Editing a minibinder against a MaoC family dehydratase

The surface this binder covers is a stretch of short helices and connecting loops on a MaoC family dehydratase from Pseudomonadota. It is rich in acidic side chains, with nonpolar ones set among them. The binder, 93 residues long, lays a β-sheet across it.

Target sequence: MQAPTYFWEDIDPGFEIETAHHKATTEEIIEFAQEFDPQPFHLDAEAAKDSLLGGLCASGWHICSLSMRLVYDALISKCAAQGSPGIEEVRWRKPLFVEDTVRVKVSVLEKRSSASKPGIGLIRWQWEMLNQNDETISLLTCWIMMSKRPQQMDATSEETA

Starting binder sequence: MEELELRRVALMPWKAKGKEVTFVAFKPRRKVNGIKILSFTLYIDEKGSRAKLRLYLKKDGKVVEKSMEAEVSPDYDKISNEEIVKLIEKLLE

Backbone model:
């Protein structure tokens, strides 16, 4: 197993990173929606034009999943991540239309140690998905648990245990 | 189209340009060589006798949309795979 690049101590408020870009295709939008959110405006351009959304666009849950994938590839795969106790909030600001190109700007809002788990800290993240016009598609605020860097304990203690 | 099988993924009320319709959507279970059906949707009128049909497919790397109006059986909620395939074949003509 590869060692993490980032432990809880390595990431502080002020940390920012942008993910790679992703172009949303008709195929991926339809395929996600068929499985998870098969509403007319996620499956058909004509219905979508008649809707409040104004065009064929991704499910809001697709936006969250895509955000997770982009952030995973850019950052989480390199972190001592231990899962998440939850999402605080998701705001869907604008539709993610077919052929939009998006990226996620990741920032750290705060961090804290876990009172119940001494080797674990939590980081409060904001994931902002932006389109090709730098318009906000979504804002996702969540907590991720991260392992603290292993203390270099006295080696003789481990050997005598 | 002999290997094409579809699964219904949506059946719900919808309002298309002020008209009450029933939205029905199907997804393929298998791809057909050379053509990939992405989705097949129907907008069935209140009487259950006519529908607008919409088909999305991928051919040679490009998404293609097809549509037509057709008569449908009053038992559209029990429409068989064979009937769906025949409607798709009509759209592709």
């Amino acid at each position: 197993m590869q060692a993490p690049t980032y432990f809880w101590e390595d990431i502080d408020p002020g940390f920012e990173i942008e993910t790679a870009h992703h172009k949303a295709t008709t195929e991926e939008i339809i395929e996600f929606a068929q499985e998870f959110d098969p509403q007319p405006f996620h499956l058909d351009a004509e219905a979508a034009k008649d809707s409040l959304l104004g065009g064929l666009c991704a499910s809001g849950w697709h936006i969250c999943s895509l955000s997770m994938r982009l952030v995973y590839d850019a950052l989480i795969s390199k972190c001592a991540a231990q899962g998440s106790p939850g999402i605080e909030e998701v705001r869907w600001r604008k539709p993610l239309f077919v052929e939009d190109t998006v990226r996620v700007k990741v920032s750290v809002l705060e961090k804290r140690s876990s009172a119940s788990k001494p080797g674990i800290g939590l980081i409060r993240w904001q994931w902002e998905m932006l389109n090709q016009n730098d318009e906000t598609i979504s804002l996702l605020t969540c907590w991720i648990m991260m392992s603290k860097r292993p203390q270099q304990m006295d080696a003789t203690s481990e050997e005598t245990a | 189209m002999e290997e094409l099988e579809l699964r219904r993924v949506a059946l719900m009320p919808w309002k298309a340009k002020g008209k009450e319709v029933t939205f029905v959507a199907f997804k393929p279970r298998r791809k057909v060589n050379g053509i990939k059906i992405l989705s097949f949707t129907l907008y069935i009128d209140e009487k259950g006798s006519r529908a607008k049909l919409r088909l999305y497919l991928k051919k040679d790397g490009k998404v293609v949309e097809k549509s037509m109006e057709a008569e449908v059986s009053p038992d559209y909620d029990k429409i068989s795979n064979e009937e769906i395939v025949k409607l798709i074949e009509k759209l592709l003509e």

Every structure and binding effect described here is predicted by computation, and none is measured. Each design is compared with the baseline, the best sequence so far, which at first is the starting binder.

Design 1 makes the edits F23I and Y43N, which are predicted to weaken binding. In the baseline, binder F23 on strand 2 rests against target P40 and L43, while binder Y43 on strand 3 lies over target D44 and A47 and hydrogen-bonds to D44. Smaller side chains may cover this patch poorly, but the new pose is too uncertain to tell.

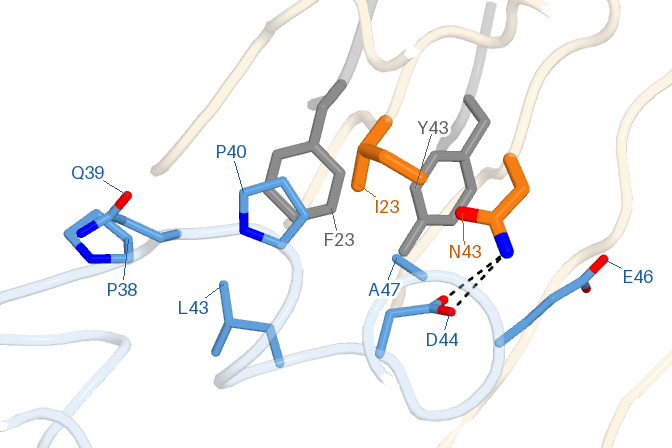
F23I and Y43N near target P40, L43, D44 and A47, with old side chains gray, new ones orange and target residues blue. Dashes in these pictures mark polar contacts in a single prediction; the description keeps to bonds found in a majority of the models.

Design 2 combines R7T, F23D, Y43F and K52E, and is expected to reduce affinity. No reliable pose emerges. Binder R7 and K52 had formed salt bridges with target E35 and E46. Removing both positive charges and adding two carboxylates plausibly suits an acidic surface badly, though no single edit can be blamed.

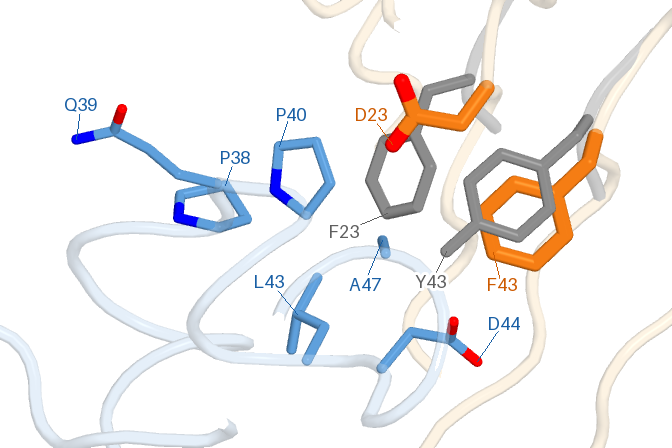
F23D and Y43F near target P40, L43, D44 and A47.

Design 3, with R7H and K58L, is predicted to be tolerated. Histidine on strand 1 makes no lasting contact, and leucine on strand 4 only grazes target E27, where lysine had formed a salt bridge. The two lost ion pairs seem dispensable, perhaps because water competes for exposed charges. The baseline stays.

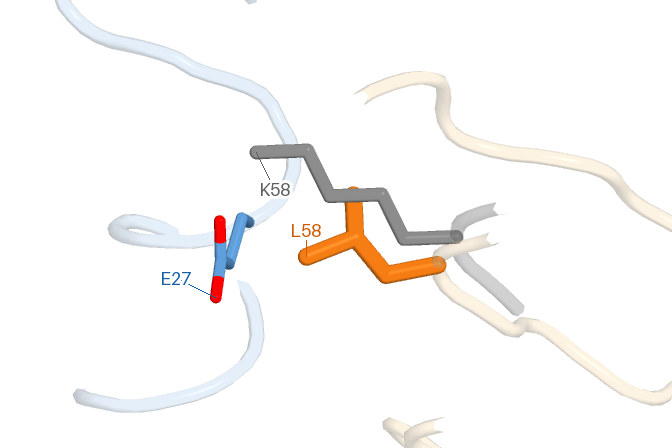
K58L beside target E27.

In design 4, F23R and Y43W are predicted to be damaging. Arginine brings a charge to the position facing nonpolar target P40 and L43, and tryptophan needs more room over target D44 and A47. Either could be responsible, since the binder cannot be placed with confidence.

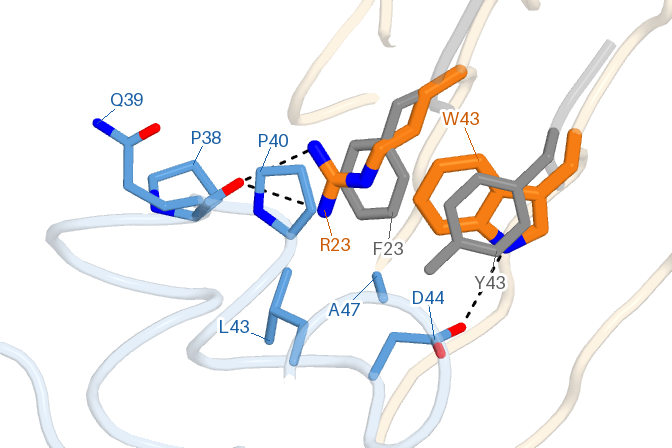
F23R and Y43W near target P40, L43, D44 and A47.

Design 5 carries L38N, which is expected to leave affinity about the same. On strand 3, asparagine keeps leucine's contact with target E27 and the backbone hydrogen bond to target Q34. The pose shifts, however: binder W14 and F23 gain contacts with target A47, while binder K36 loses its salt bridges to target E27 and E31. Gains and losses may cancel, and the edit is not kept.

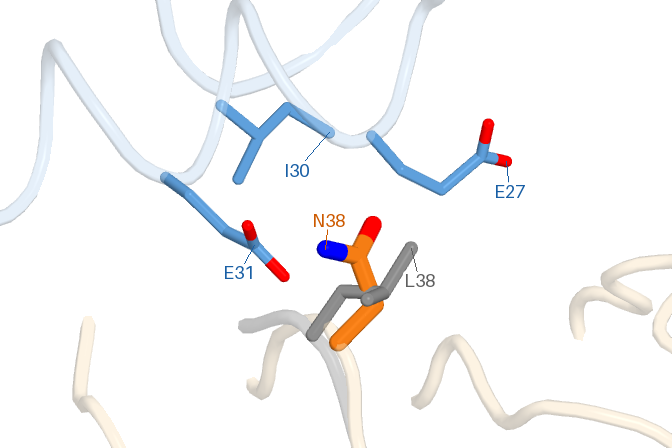
L38N near target E27, I30 and E31.

Design 6 introduces A16F, an edit predicted to strengthen binding. Alanine on strand 1 had no steady contact, whereas phenylalanine reaches target E46 and A47, and binder R54 now also leans on E46. The ring probably helps by burying more surface, since even glutamate has a nonpolar stem. This becomes the baseline.

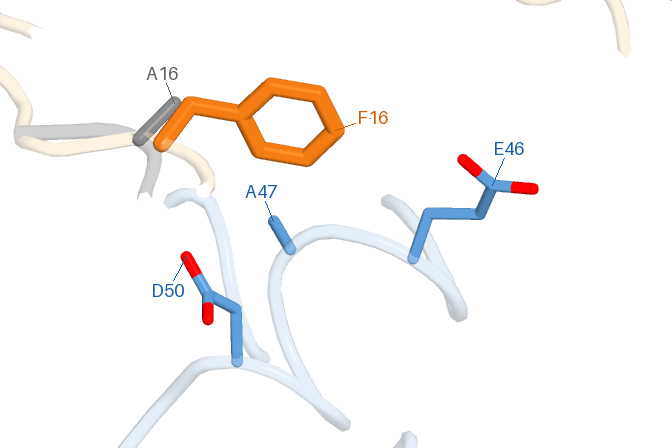
A16F near target E46, A47 and D50.

The single edit of design 7, K27I, is predicted to weaken binding. Binder K27 on strand 2 lies along target Q34 and pairs with target E35. Isoleucine is branched and uncharged, so it probably cannot fill that role, although no trustworthy pose is available to confirm this.

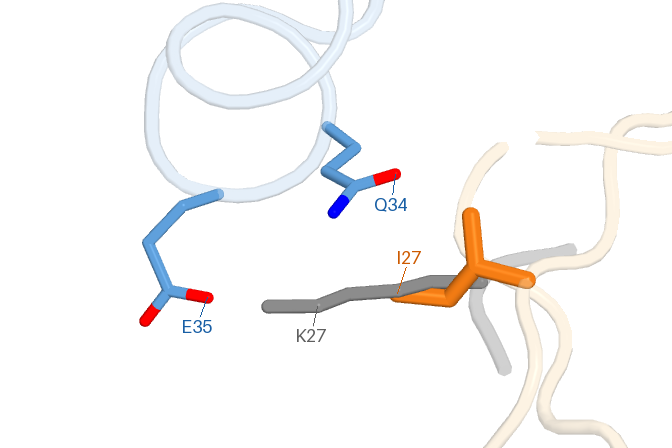
K27I beside target Q34 and E35.

Design 8 pairs W14Y with D75N and is expected to enhance affinity. Tyrosine on strand 1 keeps only target P40 of tryptophan's partners, giving up F41 and S51, but binder K17 gains a salt bridge to target E46. The loop edit D75N makes no contact, though it removes a negative charge from a binder facing an acidic site. Either edit may matter, and both enter the baseline.

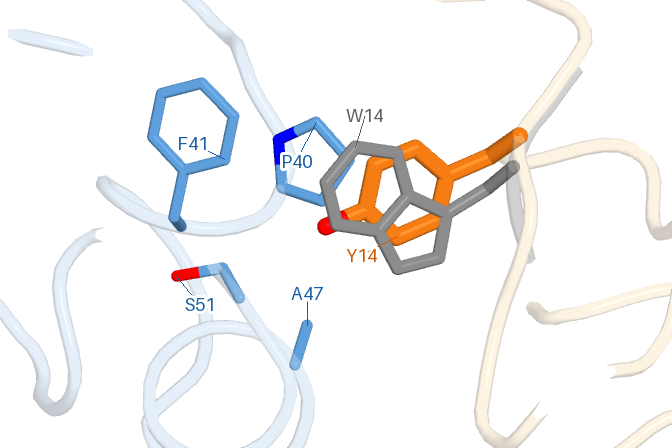
W14Y near target P40, F41, A47 and S51.

With L38R, design 9 is expected to reduce affinity. Arginine forms a salt bridge to target E27, but binder K36 loses its bridges to target E27 and E31. Those also vanished with L38N at no evident cost, so they are an incomplete explanation. Arginine's failure to keep the packing against E27, which leucine and asparagine both provide, may contribute.

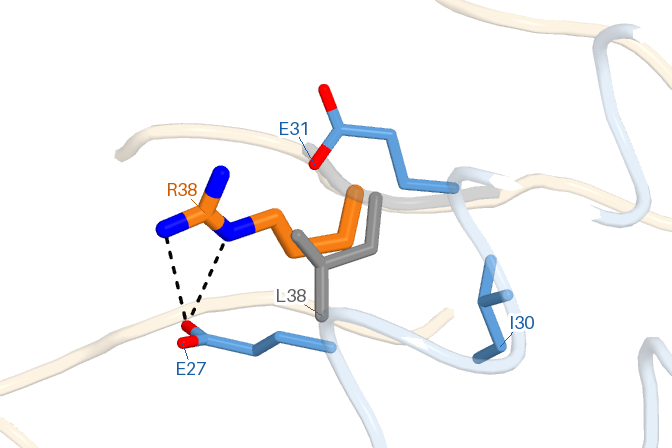
L38R near target E27, I30 and E31.

Design 10 contains K17Y and A25I, which together are predicted to be damaging. Tyrosine in the loop lies against target E46 and D50 but cannot keep lysine's salt bridge to E46. Isoleucine on strand 2 makes fuller contact with target L43. Elsewhere, binder R7 loses its bridge to target E35 and binder Y56 its hydrogen bond to target D44. The added packing apparently does not repay the polar losses.

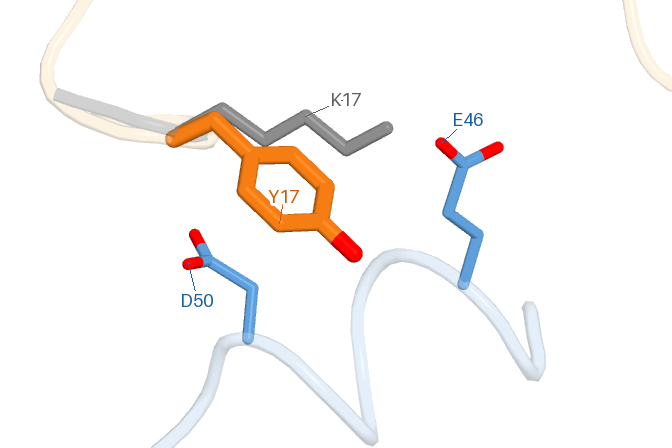
K17Y beside target E46 and D50.

For design 11, K15R and R54W are predicted to weaken binding. Binder position 15 only brushes target D50 with either side chain. On strand 4, tryptophan still touches target D44 and E46 and hydrogen-bonds to D44, but arginine's salt bridges to both are gone, as is binder Y56's hydrogen bond to D44. Lost charge is the likeliest cause.

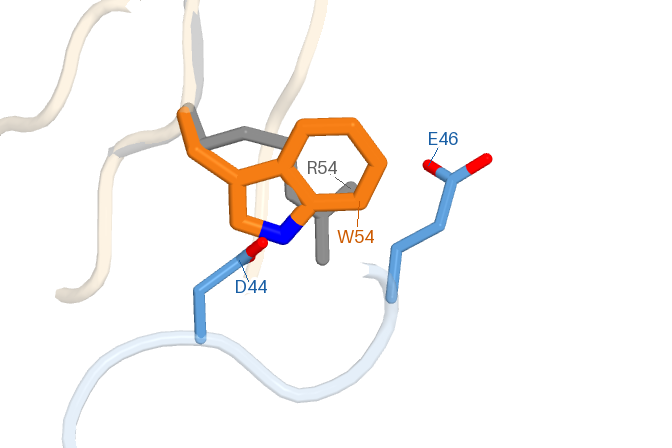
R54W beside target D44 and E46.

Design 12 brings together K17R, K27E, K52N and Y56W, and is expected to reduce affinity sharply. No credible pose results. Glutamate replaces a lysine that faced target E35, asparagine cannot form a salt bridge with target E46, and tryptophan enlarges a ring that sat against target I30 and D44. Repulsion and crowding are both possible, but the edits cannot be separated.

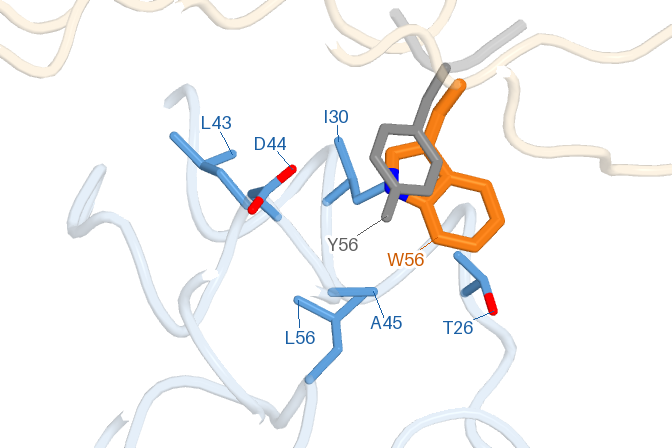
Y56W near target T26, I30, L43, D44 and A45.

In design 13, K27L and K58R are predicted to weaken binding greatly. The pose is again unreliable. Arginine preserves the charge facing target E27, whereas leucine removes the one near target Q34 and E35. Given the result for K27I, suspicion falls on binder position 27, though K58R may add to the loss.

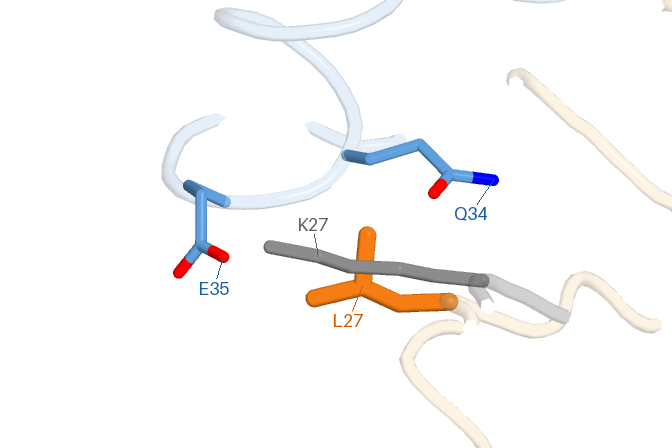
K27L beside target Q34 and E35.

Design 14 makes the edit R54K, which is predicted to be tolerated. Lysine keeps the salt bridges to target D44 and E46, although binder E65 now lies near the like charge of E46. Set beside R54W, this suggests that positive charge matters here more than the particular side chain. The baseline retains arginine.

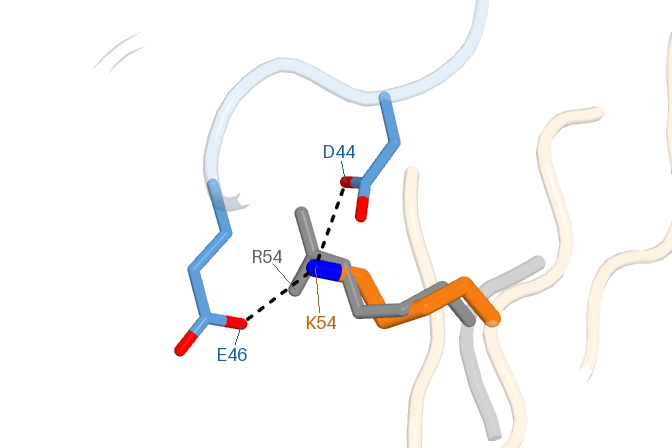
R54K beside target D44 and E46.

Design 15, with R30G and S39V, is predicted to be advantageous. Binder position 30 is in a loop and makes no steady contact before or after. On strand 3, serine had only skimmed the target, while valine settles against target I30. Valine suits both a β-strand and a nonpolar neighbor, making it the likelier contributor. Both edits are carried forward.

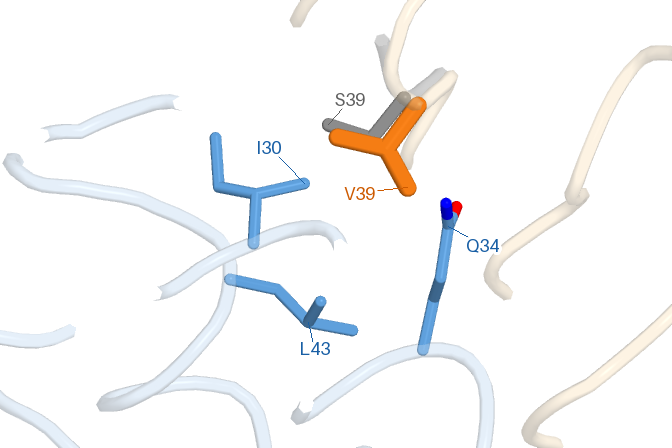
S39V near target I30, Q34 and L43.

The edits in design 16 are E3N, I35K, T41N and Y43F, and they are predicted to strengthen binding. The first two lie in loops without steady contacts but make the binder more positive. On strand 3, N41 hydrogen-bonds to target D44 and the backbone of target L43, which may compensate for the hydroxyl lost at binder position 43. F43 still covers target D44 and A47, so Y43F, also present in design 2, is acceptable in this setting. Binder K27 loses its bridge to target E35, so that pair alone cannot explain the earlier results at position 27. All four edits join the baseline.

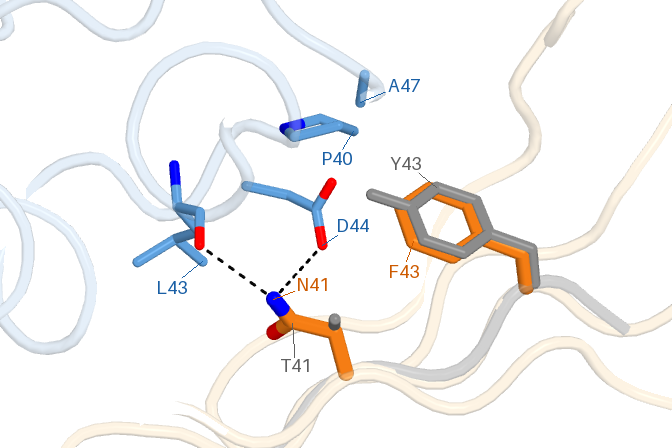
Y43F and T41N near target P40, L43, D44 and A47.

Design 17 adds P28I and K62E, which are expected to enhance affinity. Neither position, on strands 2 and 5, holds a contact with the target. However, binder K27 regains its bridge to target E35 in place of one to E31, and binder L38 recovers a backbone hydrogen bond to target Q34 lost in the preceding design. Replacing proline may make strand 2 more regular, but the contacts do not establish a cause. This is the new baseline.

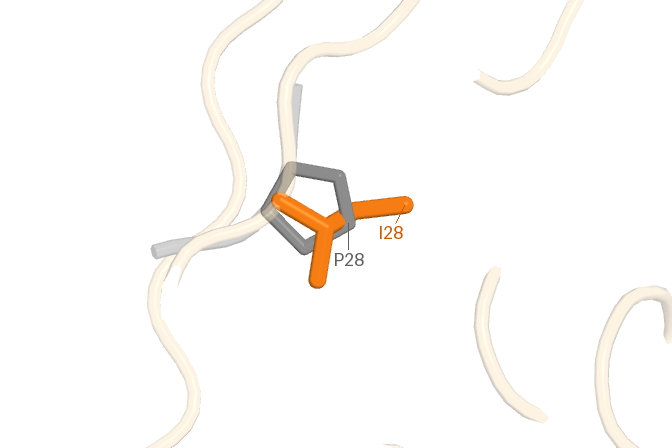
P28I, with no target residue near enough to be drawn.

Design 18 carries R50S and N81D, with essentially no predicted change in binding. These positions, on strand 4 and the binder's helix, have no steady target contact before or after, and binder V63 merely loses touch with target E27. The edits are not kept.

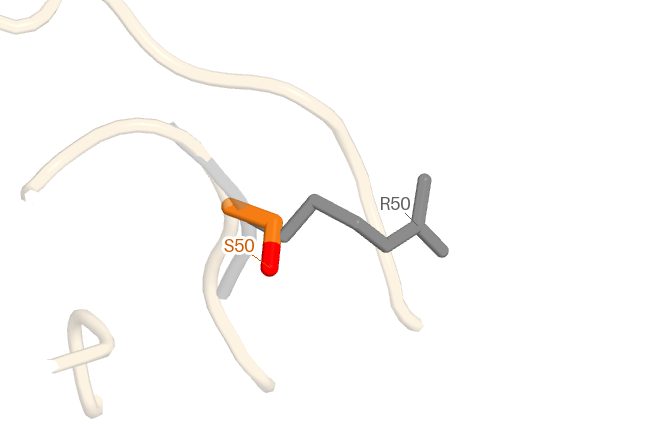
R50S, with no target residue near enough to be drawn.

The best overall is design 17, which has a confidently modelled interface and is predicted to bind far more strongly than the start. It carries E3N, W14Y, A16F, P28I, R30G, I35K, S39V, T41N, Y43F, K62E and D75N.

Final binder sequence: MENLELRRVALMPYKFKGKEVTFVAFKIRGKVNGKKILVFNLFIDEKGSRAKLRLYLKKDGEVVEKSMEAEVSPNYDKISNEEIVKLIEKLLE

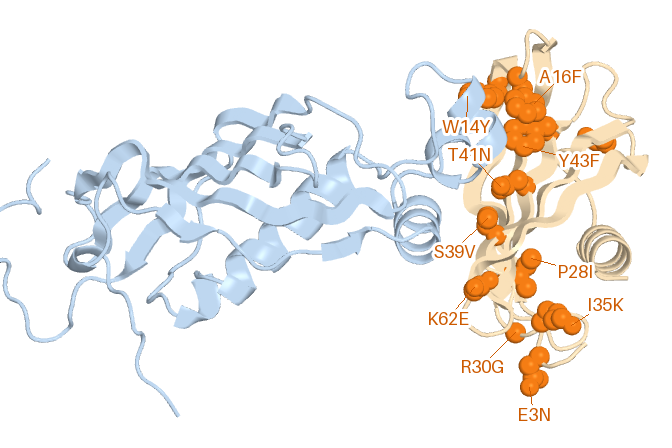
The final complex, with the target pale blue, the binder pale orange and side chains that differ from the start as orange spheres.

Against this target, the predictions favor a sheet that combines nonpolar packing with well-placed positive charges. Binder position 16 benefits from an aromatic ring over target E46 and A47. The best design also has rings at binder position 14 on target P40, 23 on P40 and L43, 43 on D44 and A47, and 56 on I30 and D44. Valine at binder position 39 meets target I30, and asparagine at 41 bonds to the backbone of target L43, though these choices were tested only alongside other edits.

Among the charges, the predictions favor lysine at binder position 27, beside target Q34 and E35, and arginine or lysine at 54, facing target D44 and E46. The salt bridges from binder positions 7 and 58 appear less important. The changes to avoid are a nonpolar or acidic residue at binder position 27, arginine at 38 and, on evidence from combined edits only, replacing F23 or trading the positive charges at 17 and 54 for aromatic bulk.